Engineer: The target is a bacterial cupin domain-containing protein, with this sequence: MKYTHLNQQPTTKVSHNSAIDKQTMISSGQIDNLVYFSKACFPPGEIAAGHTHHDMTEVFFIDSGNGEFAINKQIIELTAGSCITIEPGDWHELRNTGDKPLKVTYFGLLTPVNC

The starting nanobody, numbered sequentially like the target, is: QVQLVETGGGLVQAGGSLRLSCAASGNISSDYVMGWFRQAPGKQRELVAAIYSEDLKLYADSVKGRFTISRDNTKGSVYLQMNSLKPEDTAVYYCAADSDHGLLGEPDYWGRGTQVTVSS

The two are predicted to dock like this:
């Protein structure tokens, strides 16, 4: 059994936007195929710039706040309780379109298409 | 700007071993995925191995059990230990790195490559 608490995790930054704080609760190698399990806090108006990856499936759960997920030219409105799966090859960009912090719990699973 | 430089290639007889090293000139974060690709004459470049962390690695089926990828985060170096080499392993081996887990897409950085030749 392993126990951690969010408040015990160091705060790092999202690589695409240093205004977005990230705390990783489970790192790579602790659970089979899990790349990370993290929480991020987007200040109002902040955006994680759109990108694509082919080796990972990501799941995003909206803890609080409002925003948008732009996915392959579709826009999904986000509220607390929204759950989005990003599959390998999906272009995706997460946006805080609200006036409050957008808090997200998310994780990635290693799912390569060529192995 | 990051540059990747491979060393350790050469000529080896079948059943032998080689160890490839990849040094990064620049600051590569431990959050980067790093890996090795290879390209034989007339073939497409293919993934050999990737390292997401010391405990999370990906291998091509053709090298599982024979090759081991490792990383020294303090040096920003990645290594490929190649054991039980076969003539089919003959190729130019390339180091690659990506900050966004896109190694199986378009990696951010590529090395210049090092030749590995396995004679029968």
């Amino acid at each position: 059994m392993k126990y951690t608490h969010l408040n015990q995790q160091p705060t790092t930054k999202v690589s695409h936007n240093s205004a977005i704080d990230k705390q990783t609760m489970i790192s790579s190698g602790q659970i089979d195929n899990l790349v990370y399990f993290s929480k991020a806090c987007f200040p109002p108006g902040e955006i994680a710039a759109g990108h694509t990856h082919h080796d990972m499936t990501e799941v995003f759960f909206i803890d609080s706040g409002n925003g948008e997920f732009a996915i392959n030219k579709q826009i999904i409105e986000l509220t607390a309780g929204s759950c989005i799966t990003i599959e390998p090859g999906d272009w995706h960009e997460l946006r805080n379109t609200g006036d409050k912090p957008l808090k997200v719990t998310y994780f990635g699973l290693l799912t390569p298409v060529n192995c | 700007q990051v540059q990747l430089v491979e060393t350790g290639g050469g000529l080896v007889q079948a059943g032998g071993s080689l160890r490839l090293s990849c040094a990064a000139s620049g600051n590569i974060s431990s959050d980067y995925v790093m890996g090795w690709f290879r390209q034989a004459p007339g073939k497409q470049r293919e993934l050999v191995a990737a390292i997401y962390s010391e405990d999370l690695k990906l291998y091509a089926d053709s090298v599982k059990g024979r090759f081991t990828i490792s990383r020294d985060n303090t040096k920003g170096s990645v290594y490929l230990q190649m054991n039980s080499l076969k003539p089919e392993d003959t190729a130019v081996y390339y180091c690659a790195a990506d900050s966004d887990h896109g190694l199986l897409g378009e990696p951010d950085y590529w090395g210049r490559g090092t030749q590995v030749t396995v004679s029968s």

Analyst: All structures and effects on binding here are computed by a model, not measured.

Engineer: The first trial is G102→H, in the binder's CDR3. What happens?

Analyst: It is predicted to improve binding. The starting nanobody has no reliable placement on the target, whereas H102 lies against the target's loop residues H51 and H53 and hydrogen-bonds to H51. A ring that offers both surface and polar atoms probably gives CDR3 a foothold that glycine cannot. This becomes the working design.

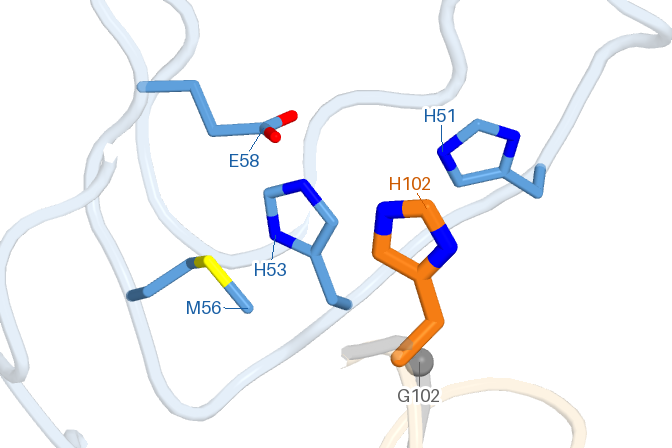
G102→H near target H51, H53, M56 and E58, with the old binder overlaid on the new pose, the old side chain gray, the new one orange and target residues blue. In every panel, a dashed line is a polar contact in that particular model; some don't hold up in repeat predictions, and the text doesn't count them.

Engineer: What about D55→L/L56→S, in CDR2?

Analyst: Predicted binding is greatly reduced, and the model no longer places the binder with any certainty. In the working design, binder D55 touches target G29, while L56 rests against G29, N33, V35 and L110. Serine would leave that partly hydrophobic patch poorly covered, though either mutation could be responsible.

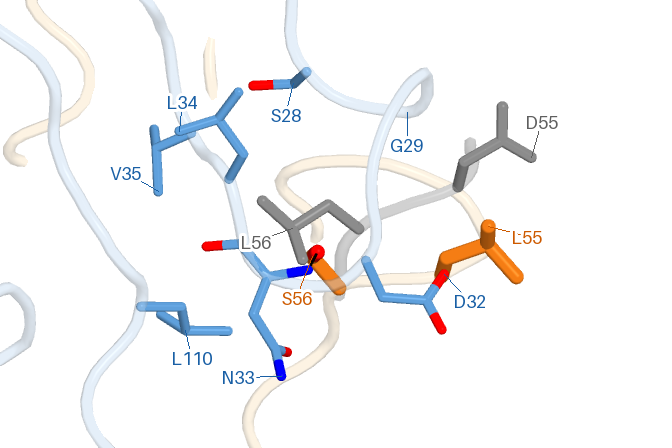
D55→L/L56→S beside target G29, N33, V35 and L110.

Engineer: And Y52→S alone, also in CDR2?

Analyst: That is a far poorer predicted binder, with no dependable pose. Y52 lies across the target's strand residues V35 and L110 and hydrogen-bonds to the target's D55. Serine keeps a hydroxyl, but is probably too short to cover the hydrophobic pair or reach the aspartate.

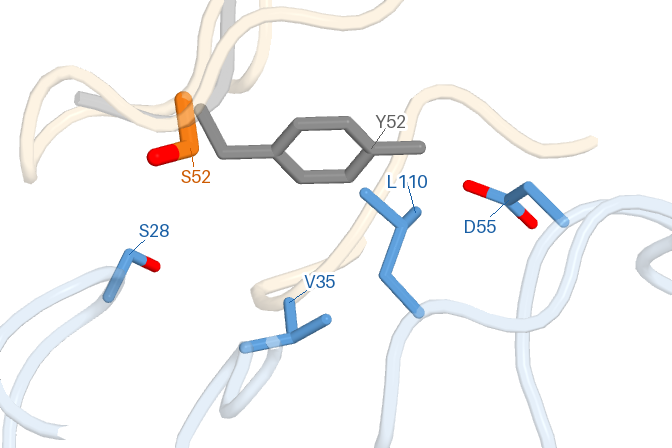
Y52→S overlaid on the earlier design's pose, with target S28, V35, D55 and L110.

Engineer: How does Y52→R/G105→P fare?

Analyst: The pair is expected to reduce affinity sharply, and the binder's placement becomes uncertain. Arginine could in principle pair with target D55, but seems a poor substitute for an aromatic ring over V35 and L110. G105, in CDR3, only grazes target T52 and H53, yet proline could distort that loop. The effects can't be separated.

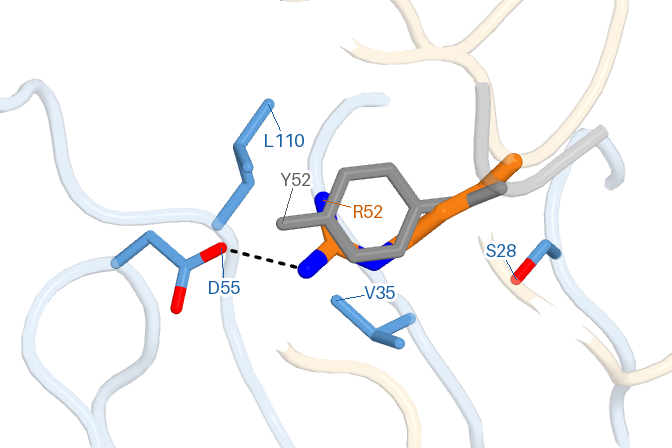
Y52→R among target S28, V35, D55 and L110.

Engineer: What does L104→E/E106→S do in CDR3?

Analyst: Predicted binding is essentially unchanged. L104 leans on target H54 and D55. Glutamate contacts H53 and H54 and hydrogen-bonds to the H54 side chain and the backbone of H54 and D55, but brings its charge close to that aspartate. S106 trades a faint contact with target T52 for a backbone hydrogen bond with H16. Elsewhere contacts come and go, and binder H102 loses its bond to H51, so gains and losses may cancel. The working design stays as it is.

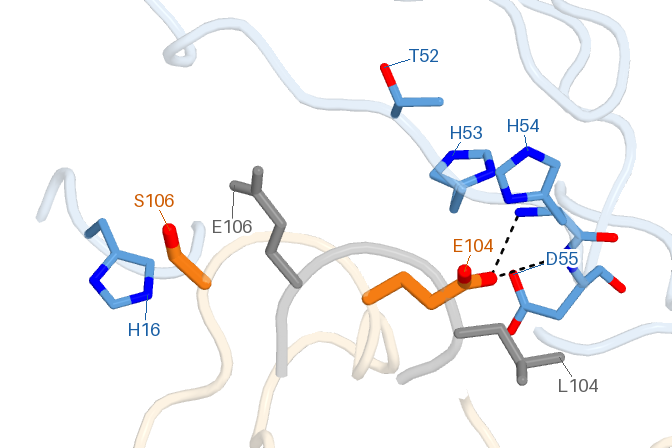
L104→E/E106→S near target H16, T52, H53, H54 and D55.

Engineer: What is the outcome for Y52→L/S53→G?

Analyst: It is predicted to impair binding severely, leaving no convincing pose. Leucine is hydrophobic but cannot make the tyrosine's hydrogen bond to target D55. Glycine removes the serine that touches target S28 and hydrogen-bonds to its backbone. Both losses are plausible causes.

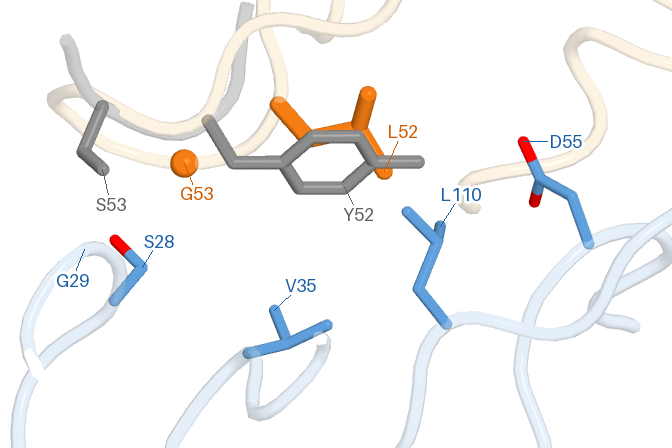
Y52→L/S53→G with target S28, G29, V35, D55 and L110.

Engineer: Now D55→K/S99→G/L104→E, spanning CDR2 and CDR3?

Analyst: This is a better predicted binder. K55 only brushes target G29, where the aspartate made fuller contact. S99 skimmed target S15 and K22, whereas G99 hydrogen-bonds to K22 through its backbone. E104 again bonds to the backbone of target H54 and D55, despite the nearby like charge. Binder D98 gains a hydrogen bond to H16, and H102 meets target M56 and exchanges its bond to H51 for one to E58. CDR3 may be better seated overall, but no single mutation can take the credit. All three enter the working design.

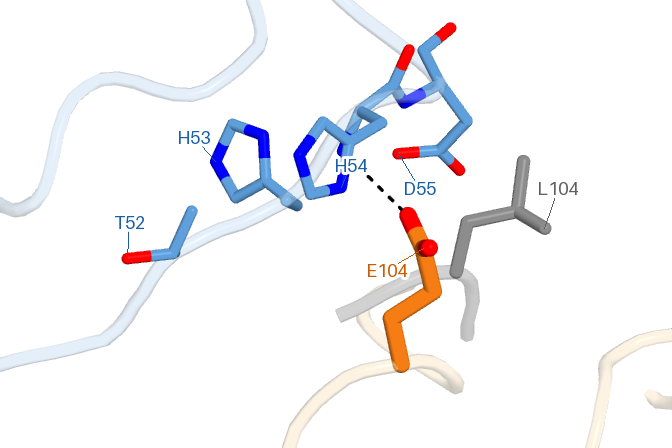
L104→E against target T52, H53, H54 and D55.

Engineer: On that background, what about Y52→S/D98→E?

Analyst: Predicted binding falls steeply, and no trustworthy pose remains. The tyrosine's contacts with target V35, L110 and D55 are given up, and lengthening D98 may disturb its hydrogen bond to target H16. Y52→S alone was very damaging earlier, so it could be enough to explain this.

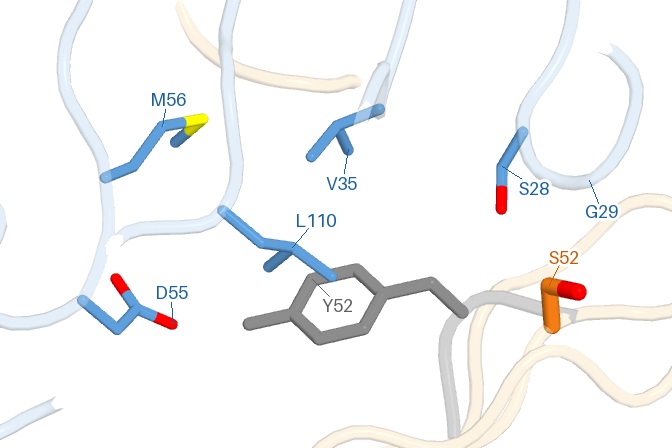
Y52→S near target S28, V35, D55, M56 and L110.

Engineer: And D100→G/E104→D, both in CDR3?

Analyst: They are predicted to diminish binding. D100 forms a salt bridge with target K22, hydrogen-bonds to the side chain and backbone of S15, and touches V14. Glycine retains just a trace of contact with S15. The shorter D104 keeps its bond to the target's H54 backbone but loses that to D55, and binder D98 lets go of H16. I suspect the loss of D100 matters most, though it isn't isolated.

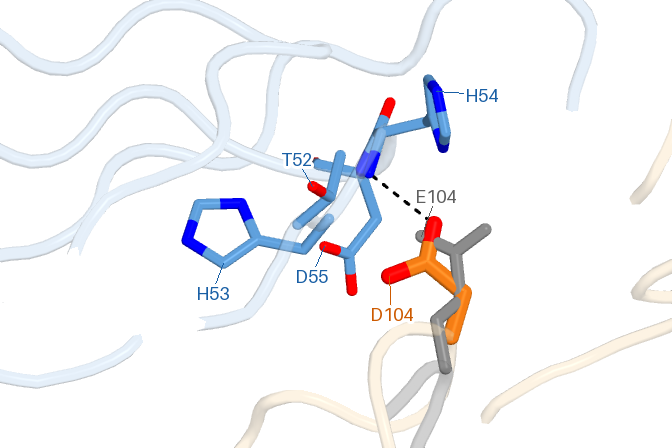
E104→D beside target T52, H53, H54 and D55.

Engineer: What does E104→Q do by itself?

Analyst: Predicted binding stays about level. Glutamine removes the like charge next to target D55, but also loses the backbone hydrogen bonds and the contacts with H53 and H54, touching only D55. Those effects may offset each other. The working design keeps E104.

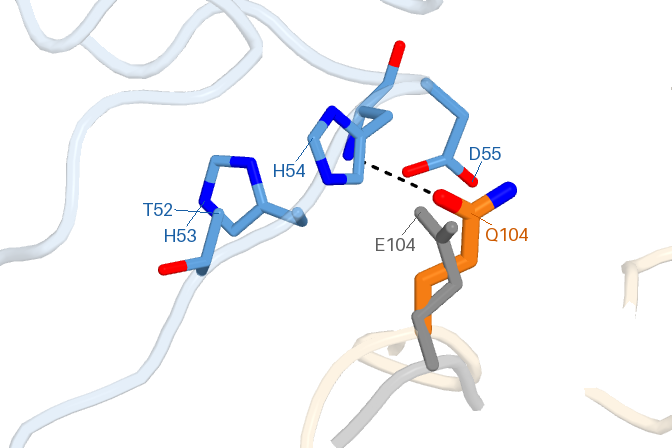
E104→Q alongside target T52, H53, H54 and D55.

Engineer: How about S53→F/P107→S?

Analyst: The result is a much poorer predicted binder, which the model cannot position reliably. S53 sits against target S28, where a phenyl ring may not fit. P107, in CDR3, hardly contacts target H16, but its rigidity could help shape the loop. Either change might be to blame.

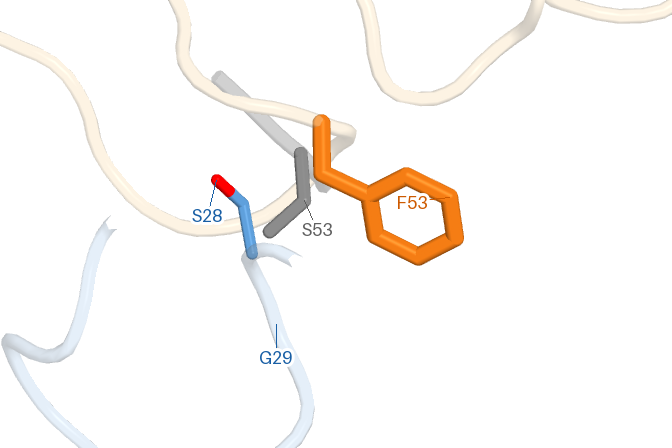
S53→F next to target S28 and G29.

Engineer: What comes of H101→F/L103→I, in CDR3?

Analyst: That is expected to enhance affinity. H101 lies against the target's strand residues V35 and Y36, and phenylalanine keeps those contacts while extending to S28. A nonpolar ring plausibly suits the valine and tyrosine better. L103 had no consistent target contact, and I103 just grazes target D55. Binder E104 now rests against that aspartate instead of bonding to its backbone. The contacts point toward F101, without proving it, and both mutations are carried forward.

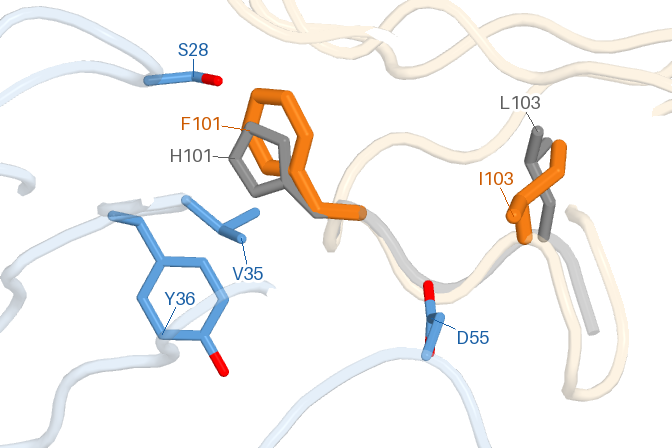
H101→F/L103→I with target S28, V35, Y36 and D55.

Engineer: What if that position then changes by F101→R?

Analyst: Predicted binding is reduced. Arginine still reaches target V35 and Y36 but misses S28. Binder S53 also loses its hydrogen bond to the S28 backbone, and E104 loses some contact with H54. This patch appears to prefer a nonpolar ring to a flexible, charged chain, so F101 stays.

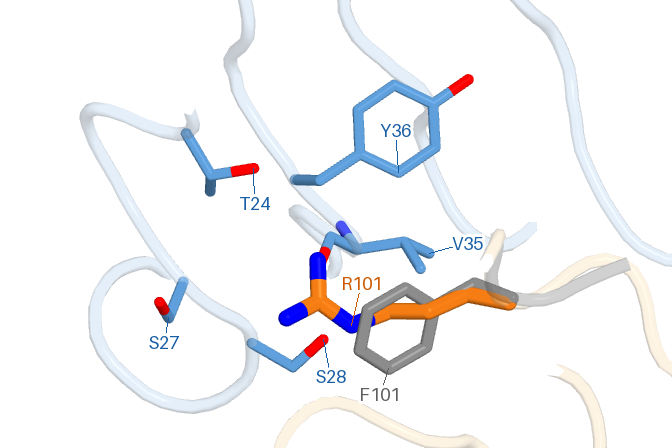
F101→R near target S27, S28, V35 and Y36.

Engineer: And L58→T, in CDR2?

Analyst: It is predicted to impair binding substantially. L58 rests on target L110, which the shorter, more polar threonine scarcely reaches, and binder F101 slips away from S28. The leucine probably completes the hydrophobic cover that Y52 and L56 give L110.

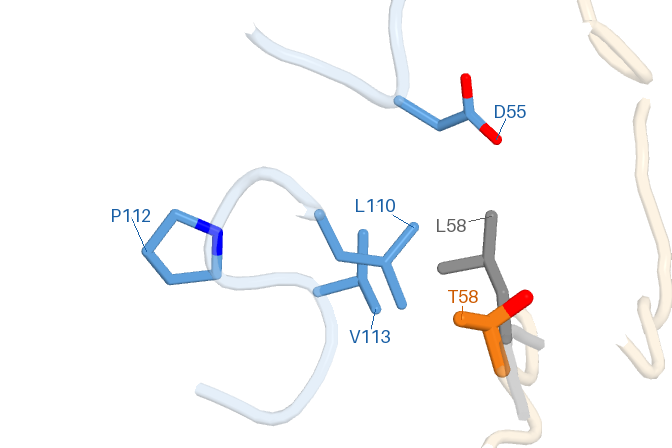
L58→T with target D55, L110, P112 and V113.

Engineer: What about D98→E on its own?

Analyst: That makes a poorer predicted binder. The aspartate's hydrogen bond to target H16 gives way to a marginal contact. Binder D61 picks up target N114, but F101 loses S28. With the charge unchanged, the extra length probably puts the carboxylate out of position.

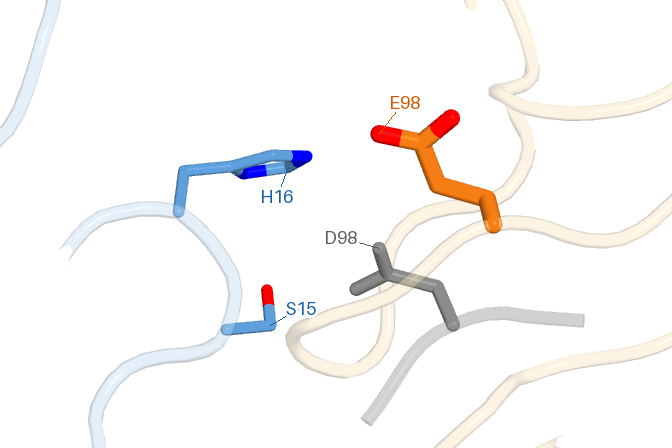
D98→E beside target S15 and H16.

Engineer: How does Y52→W/L56→H/E106→D turn out?

Analyst: Predicted binding is strongly reduced, despite several new contacts. Tryptophan still covers target V35 and L110 and adds M56, but loses the tyrosine's hydrogen bonds with D55 and S28. H56 leaves V35 and L110 and bonds to the target backbone at G29, I31 and N33. Position 106 stays at the fringe of target H16. Binder S53 loses its bond to S28, F101 its contact there, and E104 its contact with target D55. The new polar bonds apparently don't make up for the disturbed fit, though the mutations can't be judged separately.

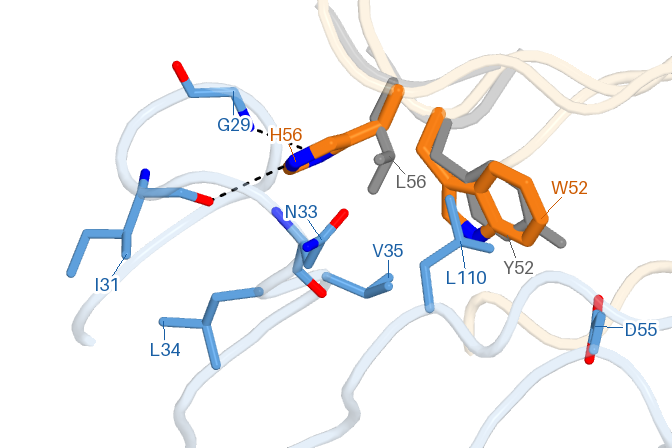
Y52→W/L56→H among target G29, I31, N33, V35, D55 and L110.

Engineer: And F101→L/E104→Y?

Analyst: The combination is expected to reduce affinity. Leucine keeps target V35 and Y36 but, like arginine, misses S28. Y104 contacts target H54, D55 and V113 and makes a backbone-to-backbone hydrogen bond with H54, with no charge conflict. Binder L58 and A60 also gain contacts near the target's C-terminus. Losing the ring at 101 may outweigh all this, but the tyrosine could contribute too.

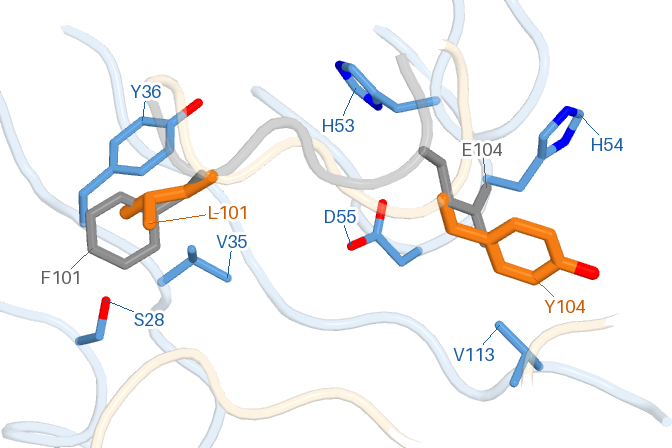
F101→L/E104→Y with target S28, V35, Y36, H54, D55 and V113.

Engineer: What does V33→A/E106→S do?

Analyst: It is predicted to boost binding. Position 33, in CDR1, has no persistent target contact before or after. S106 brushes target H16, as the glutamate did, and now H51 too. Binder H102 gains a hydrogen bond to target Y36. The mutated residues' own contacts don't explain the gain, so the smaller side chains may act indirectly, by letting CDR3 settle. Both join the working design.

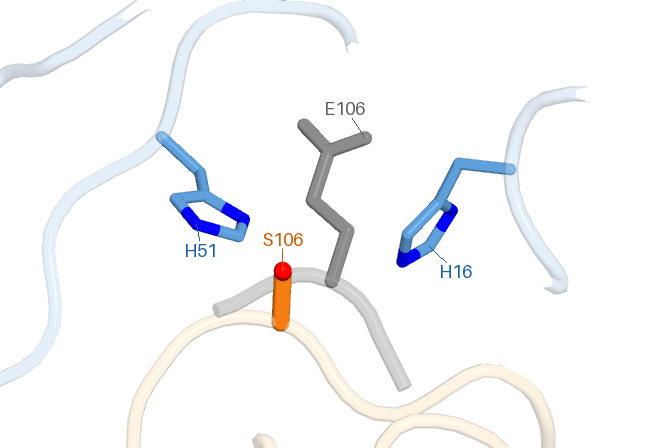
E106→S near target H16 and H51.

Engineer: What about L58→I/D98→G/D100→N?

Analyst: Predicted binding is heavily reduced, with no credible pose. L58 by now rests on target P112, and isoleucine changes the shape presented there. D98 only skims target S15 and H16, though glycine could loosen CDR3. Asparagine cannot keep the salt bridge from D100 to target K22. That is a likely cost, but all three change together.

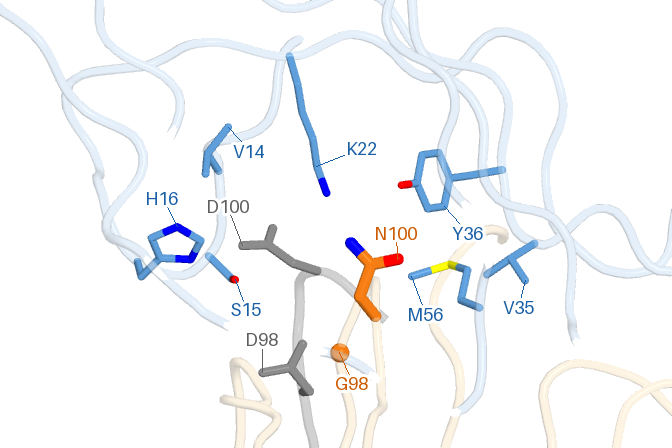
D98→G/D100→N near target V14, S15, H16 and K22.

Engineer: Which design is best overall?

Analyst: The one carrying V33→A/D55→K/S99→G/H101→F/G102→H/L103→I/L104→E/E106→S. It is a far better predicted binder than the start, and its modelled interface is confident. Its sequence is: QVQLVETGGGLVQAGGSLRLSCAASGNISSDYAMGWFRQAPGKQRELVAAIYSEKLKLYADSVKGRFTISRDNTKGSVYLQMNSLKPEDTAVYYCAADGDFHIEGSPDYWGRGTQVTVSS

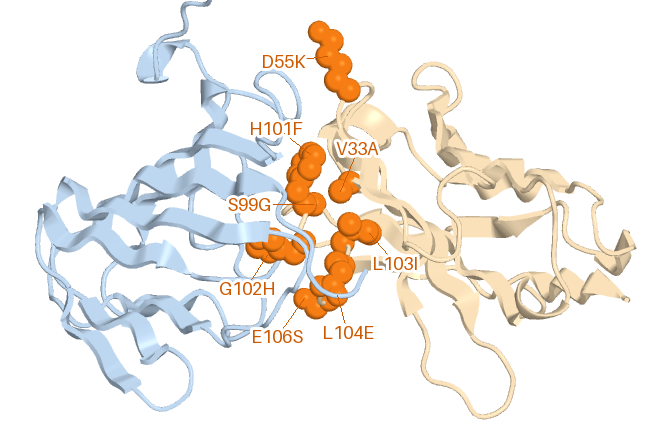
The whole final complex, with the target pale blue, the binder pale orange and side chains that differ from the start as orange spheres.

Engineer: So what does this target want from a binder?

Analyst: The predictions favor hydrophobic cover from CDR2. That means a tyrosine at 52, spanning target V35 and L110 while hydrogen-bonding to target D55, a leucine at 56 on the same patch, and a leucine at 58 near L110 and P112. A small serine at 53 bonds to the target's S28 backbone.

In CDR3, they favor a nonpolar aromatic ring at 101 against target V35, Y36 and S28, and a histidine at 102 that contacts H53 and M56 and bonds to Y36. Polar contacts lie alongside: binder D100 pairs with target K22 and bonds to S15, the G99 backbone bonds to K22, and D108 bonds to S15. Position 104, beside target H54 and D55, is more forgiving, with glutamate and glutamine about equal.

The predictions argue against serine at 52, threonine at 58, arginine at 101 and glutamate at 98, each unfavorable alone. Every other replacement of Y52, and every change to S53, L56 or D100, also fares poorly, though only in combinations. Extra hydrogen bonds are not enough to improve predicted binding in a design that gives up these core contacts.